Student: The target is a DUF2442 domain-containing protein from Bacteroidota: MGENTRAKDKGEKRKNHQKNVNLQVVTAKWIEGYKIQIGFNDVSQQLVDFGPYLATHSHPYIDPYKELDQFKTFHIDRGNLVWGEDWDMIFPTWKLHRGYL

The starting antibody Fv, numbered sequentially along each chain, is: VH: EVQLVQSGAEVKKPGASVKVSCKASGYTSRSPILYWVRQAPGQGLEWIGEIIIYDGDTNFNEKFKSRATLTVDTSTSTAYLELSSLRSEDTAVYYCARGPRLHYWGQGTLVTVSS VL: DIQMTQSPSSLSASVGDRVTITCKASQNVNKYLAWFQQKPGKAPKGLIYSANKLQSGVPSRFSGSGSGTDFTLTISSLQPEDFATYYCQQEGNLPFTFGQGTKVEIK

Here is the predicted structure of the unmutated complex.
């Protein structure tokens, strides 16, 4: 589900014309640490730092990916940024799109 | 292999709510997304929404967003779909599913809404 | 919502036949298309994901092809256990939607 964060447009603003397009991750590149540069099907880009989330959350599904070598094994599957063949760890595309988890 | 066991059939009146449970058992792969799909009698399948079990994040079919609540109790490995303001059109078999996409399915829960 | 239209709605076939079912999306869904099999009184079972990738444990006689708006499920040599209803599903747009189903019956 897409969200409206804008306060700016101040513009401008609003919006009932939003299409029901499923936001999709189309590119992802590890940059450094727990930061990944992510491109979306709306042509936007975000540098997302997963470090704060991983430092403050603990679960058997996500904990292995706190090791950097394991973190770097992410891939794109069906428009989602995922870790593991069974999608052990995944984040909603709208959170990635806003730039923070 | 994942086993998804759902709660039993329910009969409800219009305006009521229903809460369907889905419990994972047996050894499972790590697949944190639990999906909910329904099938009205003689009809095809309809996606309701999904929930990420380790943090509770959800994604809904907009059609259901105002009336559906998805939750997870991690201590019991049980997920729940609650659908409120029931109408006769909500009569359907409700399925939970998981895996990368809808690979493993529960047995279904028939919810009948009748006056 | 993206409409998913399957053809045919039903078909009759004999064991050993090659069966082809098509699925057309009303808008481009890239390769975000899955196929499911459902027998009466049972939950659906996943067969194909990402248009052409076989789910674990699914016999190789099932295959999928296509991208964009036109997709095909093929059963190369129909077996007795393949008589069922088949559904396609797209994940290219919200909400995720299914085709109306194709019933494959024994001739």
């Amino acid at each position: 589900m897409g969200e409206n964060t804008r306060a700016k447009d101040k513009g401008e603003k609003r919006k009932n014309h939003q299409k029901n397009v499923n936001l999709q991750v189309v590119t992802a590149k590890w940059i450094e640490g727990y930061k990944i540069q992510i491109g979306f099907n709306d042509v936007s880009q975000q540098l997302v730092d997963f470090g704060p989330y991983l430092a403050t959350h603990s679960h058997p599904y996500i904990d292995p990916y706190k090791e950097l070598d394991q973190f770097k094994t992410f891939h794109i599957d069906r428009g989602n940024l995922v870790w593991g063949e069974d999608w052990d760890m995944i984040f909603p595309t709208w959170k990635l799109h806003r730039g923070y988890l | 292999e994942v086993q998804l066991v759902q709660s039993g059939a329910e009969v409800k009146k219009p305006g009521a709510s229903v809460k369907v449970s889905c419990k994972a058992s047996g050894y499972t792969s790590r697949s944190p997304i639990l999906y909910w799909v329904r099938q009205a009698p003689g009809q095809g399948l309809e996606w309701i929404g999904e929930i990420i079990i380790y943090d509770g994040d959800t994604n809904f079919n907009e059609k259901f967003k105002s009336r559906a609540t998805l939750t997870v109790d991690t201590s019991t490995s049980t997920a729940y779909l609650e659908l409120s303001s029931l109408r006769s059109e909500d009569t359907a078999v409700y399925y939970c599913a998981r895996g990368p996409r809808l690979h493993y399915w529960g047995q279904g829960t028939l919810v009948t809404v009748s006056s | 919502d993206i409409q998913m239209t399957q053809s045919p709605s039903s078909l009759s076939a004999s064991v050993g036949d090659r069966v082809t079912i098509t699925c057309k999306a009303s808008q481009n869904v890239n390769k975000y298309l899955a196929w499911f099999q459902q027998k009466p009184g049972k939950a659906p079972k996943g067969l194909i994901y990402s248009a052409n990738k076989l789910q674990s444990g699914v016999p190789s006689r099932f295959s999928g092809s296509g991208s964009g708006t036109d997709f095909t499920l093929t059963i190369s040599s129909l077996q007795p256990e393949d008589f069922a209803t088949y559904y396609c599903q797209q994940e290219g747009n919200l909400p995720f939607t299914f085709g109306q189903g194709t019933k494959v019956e024994i001739k």

Tutor: All structures and changes in binding here are computed predictions, not measurements.

Student: The first mutant is H:R101A, in CDR-H3, where the arginine lies against the target's R78. What happens?

Tutor: Predicted affinity is essentially unchanged, so the start remains the baseline. The binder repositions, and alanine only grazes the target's R78 and W87. Relief from having like charges together may offset the lost packing.

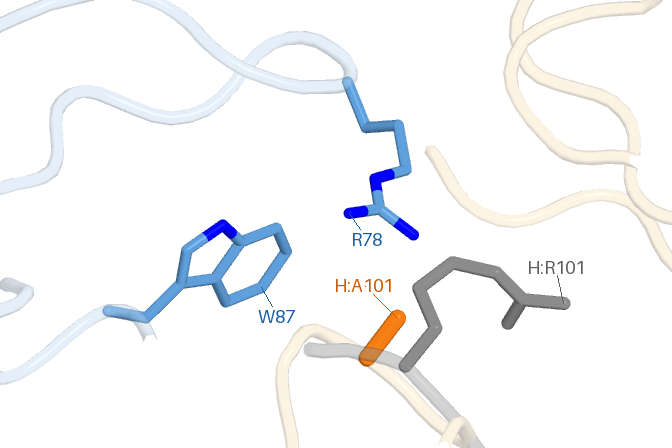
H:R101A beside the target's R78 and W87, with the old side chain gray, the new one orange and target residues blue. These views use one predicted model apiece and draw its polar contacts as dashes; the description keeps to bonds found in a majority of the models.

Student: What about L:F96Q? This CDR-L3 phenylalanine rests on the target's N22.

Tutor: It is expected to bind about as well, and the baseline stays. Glutamine finds no lasting contact and the binder moves, which suggests the ring contributes little here.

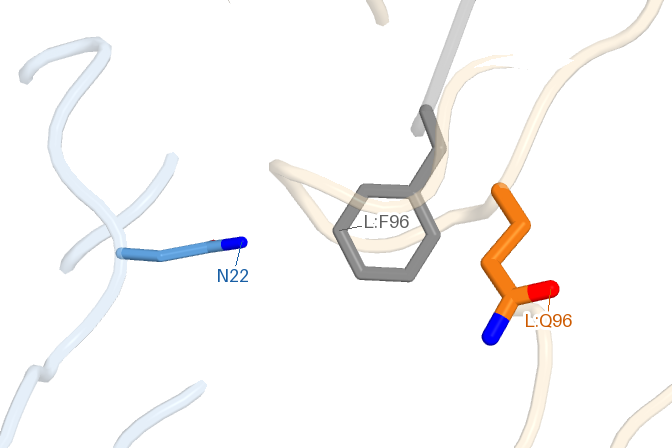
L:F96Q with the target's N22.

Student: Next is H:P32S/L:E91D/L:N93S. H:P32, in CDR-H1, sits against the target's Y61, W87 and D88. In CDR-L3, L:E91 has a backbone hydrogen bond to N22, and L:N93 brushes N20, V21 and N22.

Tutor: Predicted affinity increases greatly, and this becomes the baseline. The binder settles differently. H:S32 hydrogen-bonds backbone to backbone with W87 and also bonds to the backbone of D88. L:D91 forms a salt bridge with R78, while L:S93 just brushes N22. H:R101 now pairs with D86 instead of crowding R78, though H:I33 leaves I90 and H:Y54 leaves Y61. Better backbone bonding and charge pairing probably help, but no single edit can take the credit.

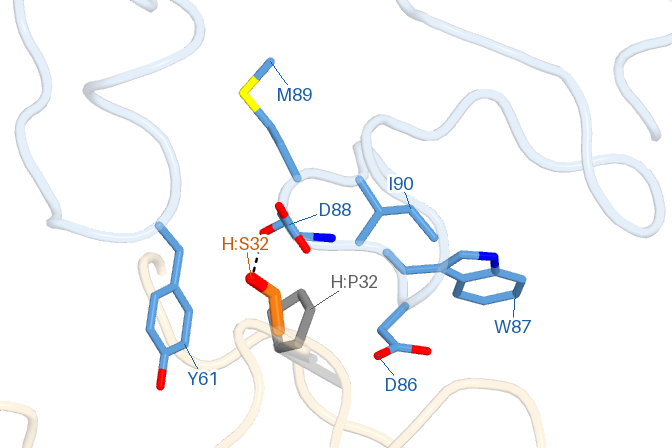
H:P32S with the target's Y61 and D86 through I90.

Student: And H:H103R? The CDR-H3 histidine is only lightly in touch with the target's D86.

Tutor: This is a far poorer predicted binder, so it is dropped. Arginine gets no salt bridge from D86. Meanwhile H:S31 stops resting on D86 and H:S32 loses its bond to D88. The longer side chain may disturb the neighboring loop.

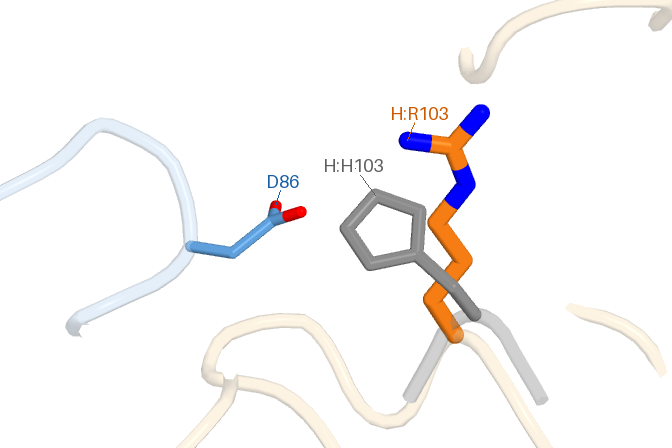
H:H103R near the target's D86.

Student: How does H:R30H/H:P100F/L:Y32A fare? H:R30, in CDR-H1, salt-bridges to the target's D88 and bonds to the backbone of P60 and Y61. H:P100, in CDR-H3, lies on D86 and W87 with a backbone bond to R78. L:Y32, in CDR-L1, leans on R78.

Tutor: It is predicted to bind much more weakly, and the baseline holds. Histidine merely rests on D86. Phenylalanine touches the same residues as proline but lacks the backbone bond, and alanine still meets R78. H:S31 and H:S32 also lose their bonds to D86 and D88. The missing polar contacts are a likely cause, though the edits cannot be separated.

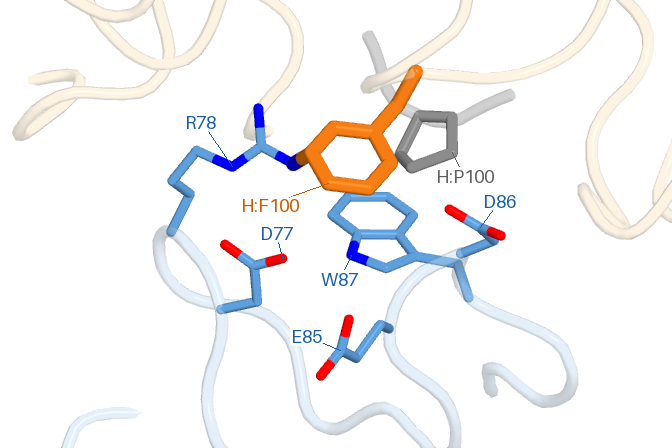
H:P100F with the target's D77, R78, E85, D86 and W87.

Student: What does H:L102M do? That CDR-H3 leucine has no regular contact with the target.

Tutor: Predicted affinity increases, and H:M102 joins the baseline. Methionine makes no lasting contact either, so the contacts do not explain the gain.

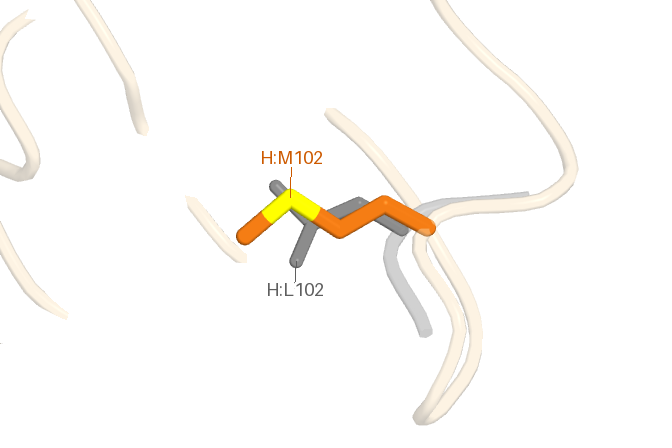
H:L102M, with no target residue near enough to draw.

Student: And L:L94M, at a CDR-L3 position with a backbone hydrogen bond to the target's N22?

Tutor: Predicted binding hardly changes, so leucine stays. Methionine keeps the bond, as a backbone interaction can survive a similar side chain.

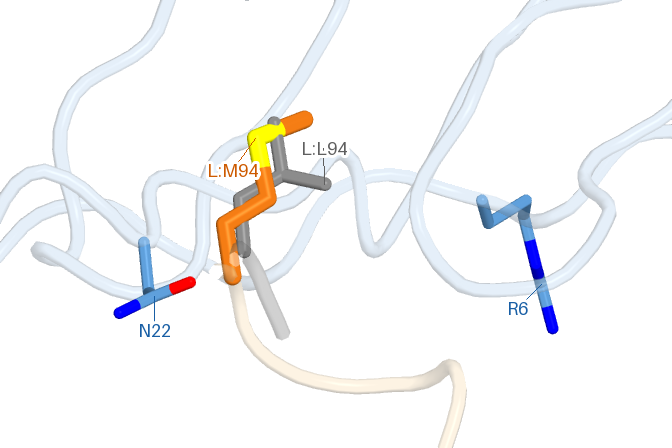
L:L94M with the target's R6 and N22.

Student: What about L:D91S? The aspartate lies against the target's R78 and salt-bridges to it.

Tutor: Predicted affinity decreases sharply, and the aspartate is kept. Serine scarcely reaches R78, and the binder shifts. A neutral hydroxyl apparently cannot replace the carboxylate opposite this arginine.

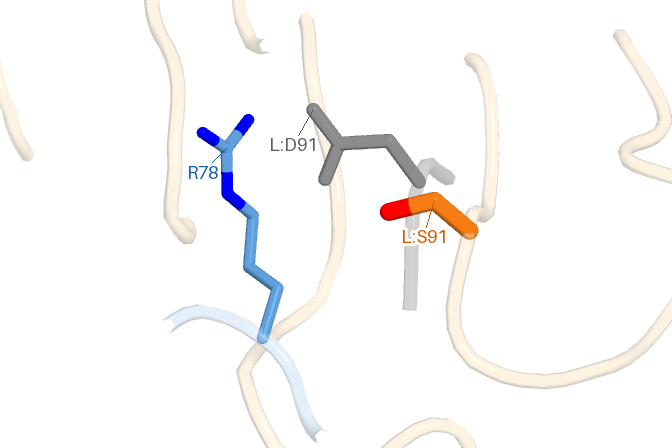
L:D91S facing the target's R78.

Student: Then comes H:D55S, in CDR-H2, where the aspartate hydrogen-bonds to the target's Y53.

Tutor: This is expected to be a stronger binder, and it becomes the baseline. Serine only skims Y53, so the gain comes despite a lost bond. Perhaps stripping water from the carboxylate costs more than that bond repays, but the contacts do not settle it.

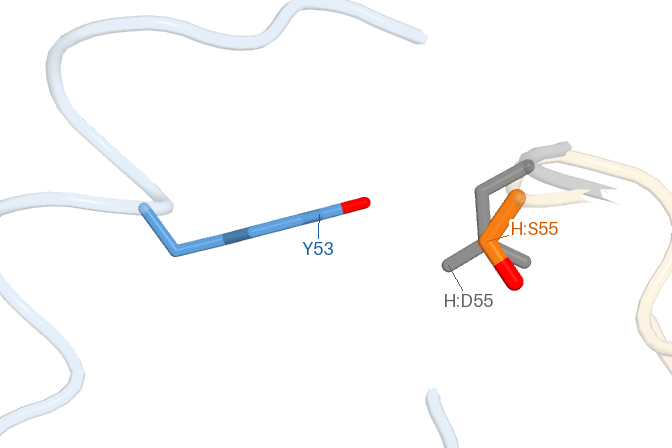
H:D55S beside the target's Y53.

Student: What of H:S32M/H:N59Y/L:Y32R? H:S32 bonds to the target's backbone at W87 and D88, H:N59 in CDR-H2 grazes V21, and L:Y32 lies on R78.

Tutor: It is a much poorer predicted binder and is set aside. No reliable binding arrangement emerges, so the new contacts are unknown. Methionine might crowd the target's backbone and arginine might repel R78, but both ideas are conjecture.

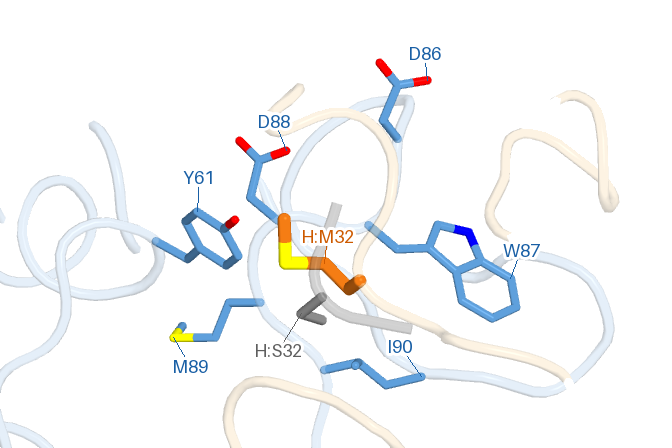
H:S32M, laid onto the earlier design's pose, with the target's Y61 and D86 through I90.

Student: How about H:R30K/H:I33V/H:S55V? H:R30 pairs with the target's D88, H:I33 in CDR-H1 rests on W87, and H:S55 skims Y53.

Tutor: The mutant is expected to be a far weaker binder, leaving the baseline in place. Lysine keeps the charge but loses the salt bridge, only brushing Y61 and D88. H:V33 still meets W87, H:V55 grazes Y53 and K95, and H:D57 gains a hydrogen bond to W94. Arginine's broad guanidinium group may suit D88 better, although either valine could share the blame.

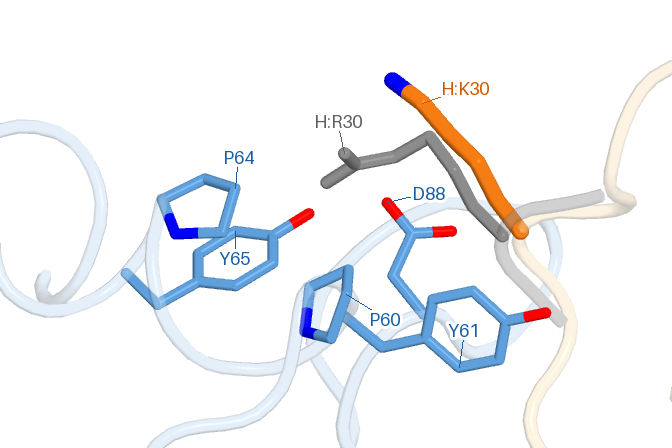
H:R30K with the target's P60, Y61, P64, Y65 and D88.

Student: And H:S32G/H:P100G/L:D91K? H:S32 holds the target's backbone at W87 and D88, H:P100 contacts R78, D86 and W87, and L:D91 has both a salt bridge and a backbone bond to R78.

Tutor: Predicted affinity decreases steeply, so none is kept. The complex is too uncertain to read contacts from. Glycines could loosen both heavy-chain loops, and lysine would bring a positive charge to R78.

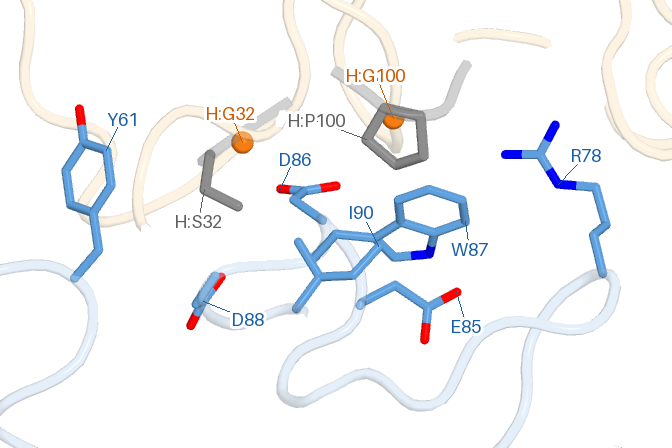
H:P100G and H:S32G, laid onto the earlier design's pose, with the target's Y61, R78, E85 through D88 and I90.

Student: What happens with H:S31N? This CDR-H1 serine sits against the target's D86 and hydrogen-bonds to its backbone.

Tutor: It is predicted to bind more weakly, so serine stays. Asparagine loses the bond and only brushes Y61, D86 and W87. As the binder moves, H:Y54 picks up Y61, but the backbone bonds of L:D91 to R78 and L:L94 to N22 disappear. The spot seems to suit a small hydroxyl better than a bulkier amide.

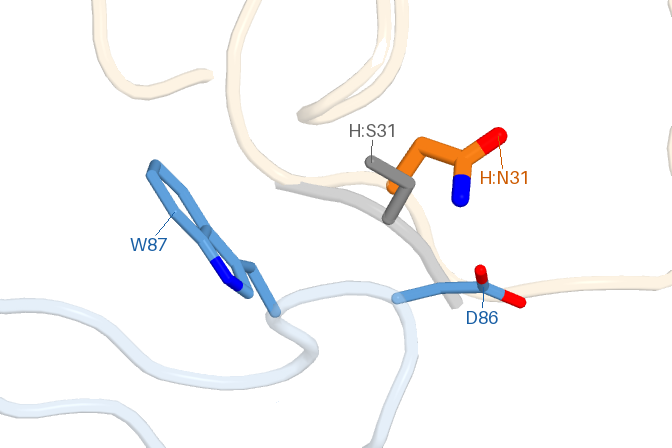
H:S31N with the target's D86 and W87.

Student: And H:I52L? The CDR-H2 isoleucine lies against the target's I90 and P92.

Tutor: That makes a far poorer predicted binder, and isoleucine is retained. Leucine touches the same residues, so the contacts offer no explanation. Isoleucine branches nearer the backbone, which may fit this surface or support the loop better.

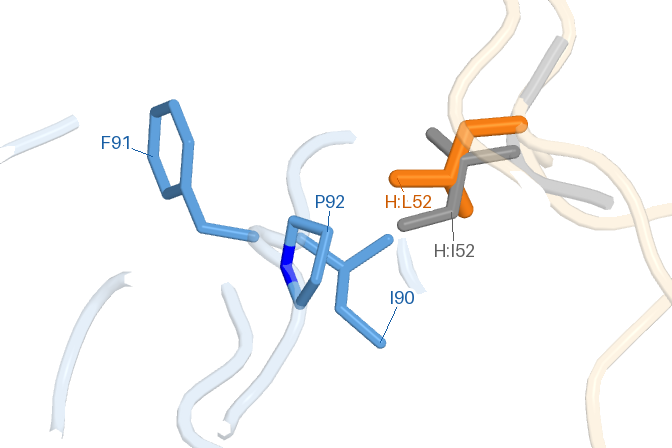
H:I52L with the target's I90, F91 and P92.

Student: What about L:D91G, at the aspartate paired with the target's R78?

Tutor: It is expected to be a much weaker binder, and the baseline stands. Glycine has no lasting target contact, and the binder repositions. H:S32 and H:R101 also lose their bonds to the backbone of D88 and E85. Together with the serine mutant, this suggests the salt bridge helps seat the whole interface.

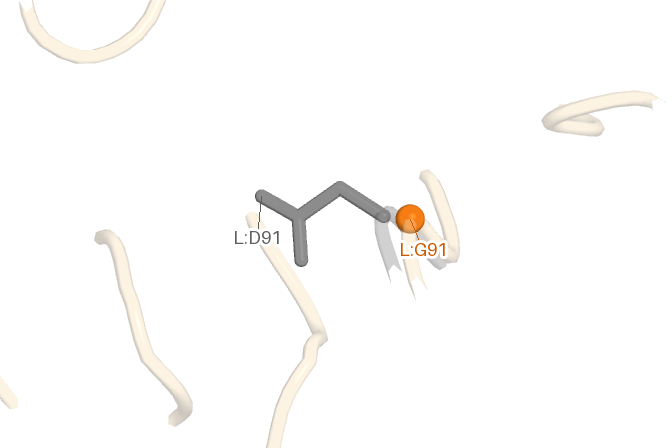
L:D91G, with the old binder laid onto the new pose and no target residue near enough to draw.

Student: How does H:S32P/H:I52Y/L:L94Y do? H:S32 bonds to the target's W87 and D88, H:I52 rests on I90 and P92, and L:L94 touches V21 and bonds to N22.

Tutor: Predicted affinity decreases greatly, so these edits are dropped. In a shifted complex, proline lies on I90 without serine's hydrogen bonds, and H:Y52 keeps only P92. L:Y94 preserves leucine's contacts. H:Y54 gains a bond to H59 but leaves I62, and H:S31 lets go of D86. The heavy-chain edits look the likelier cause, though neither is isolated.

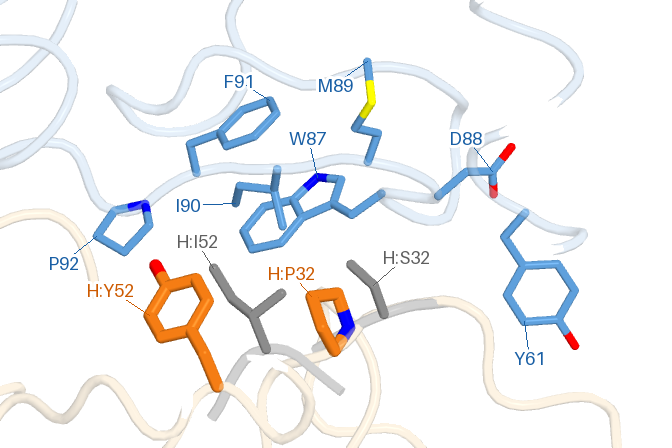
H:S32P and H:I52Y with the target's Y61 and W87 through P92.

Student: Which design is best overall?

Tutor: The one carrying H:P32S/H:D55S/H:L102M/L:E91D/L:N93S. It is predicted to bind far more tightly than the start, with a confidently modelled interface. Its sequence is: VH: EVQLVQSGAEVKKPGASVKVSCKASGYTSRSSILYWVRQAPGQGLEWIGEIIIYSGDTNFNEKFKSRATLTVDTSTSTAYLELSSLRSEDTAVYYCARGPRMHYWGQGTLVTVSS VL: DIQMTQSPSSLSASVGDRVTITCKASQNVNKYLAWFQQKPGKAPKGLIYSANKLQSGVPSRFSGSGSGTDFTLTISSLQPEDFATYYCQQDGSLPFTFGQGTKVEIK

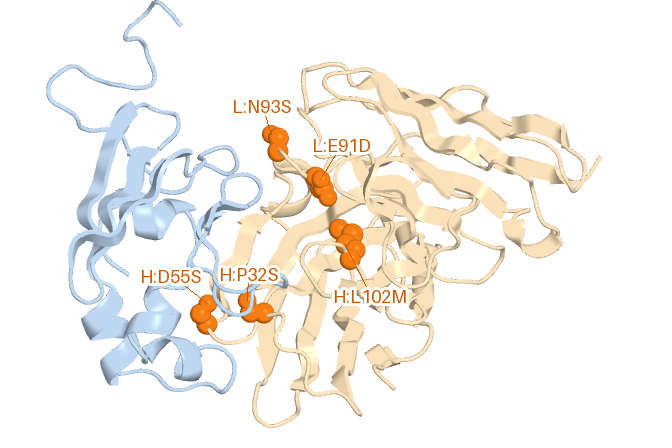
The final complex, with the target pale blue, the binder pale orange and side chains that differ from the start as orange spheres.

Student: So what does this target want from a binder?

Tutor: The predictions favor a grip on its R78 and its loop from E85 to P92. The clearest preferences are aspartate at L:91 for R78, serine at H:31 for the backbone of D86, and isoleucine at H:52 for I90 and P92. Combined edits also point, less firmly, to serine at H:32 for the backbone of W87 and D88, arginine at H:30 for D88, and proline at H:100.

Around these, the modelled interface has H:I33 on W87, H:Y54 against H59, I62 and M89, and salt bridges from H:D57 to K95 and H:R101 to D86. CDR-L3 hydrogen-bonds to N22 and Q24, and L:94 accepts leucine or methionine. Serine at H:55 and methionine at H:102 are favored for reasons the contacts leave open.

The predictions argue against removing the negative charge at L:91, putting asparagine at H:31 or arginine at H:103, and assuming that a swap as mild as isoleucine to leucine at H:52 is harmless.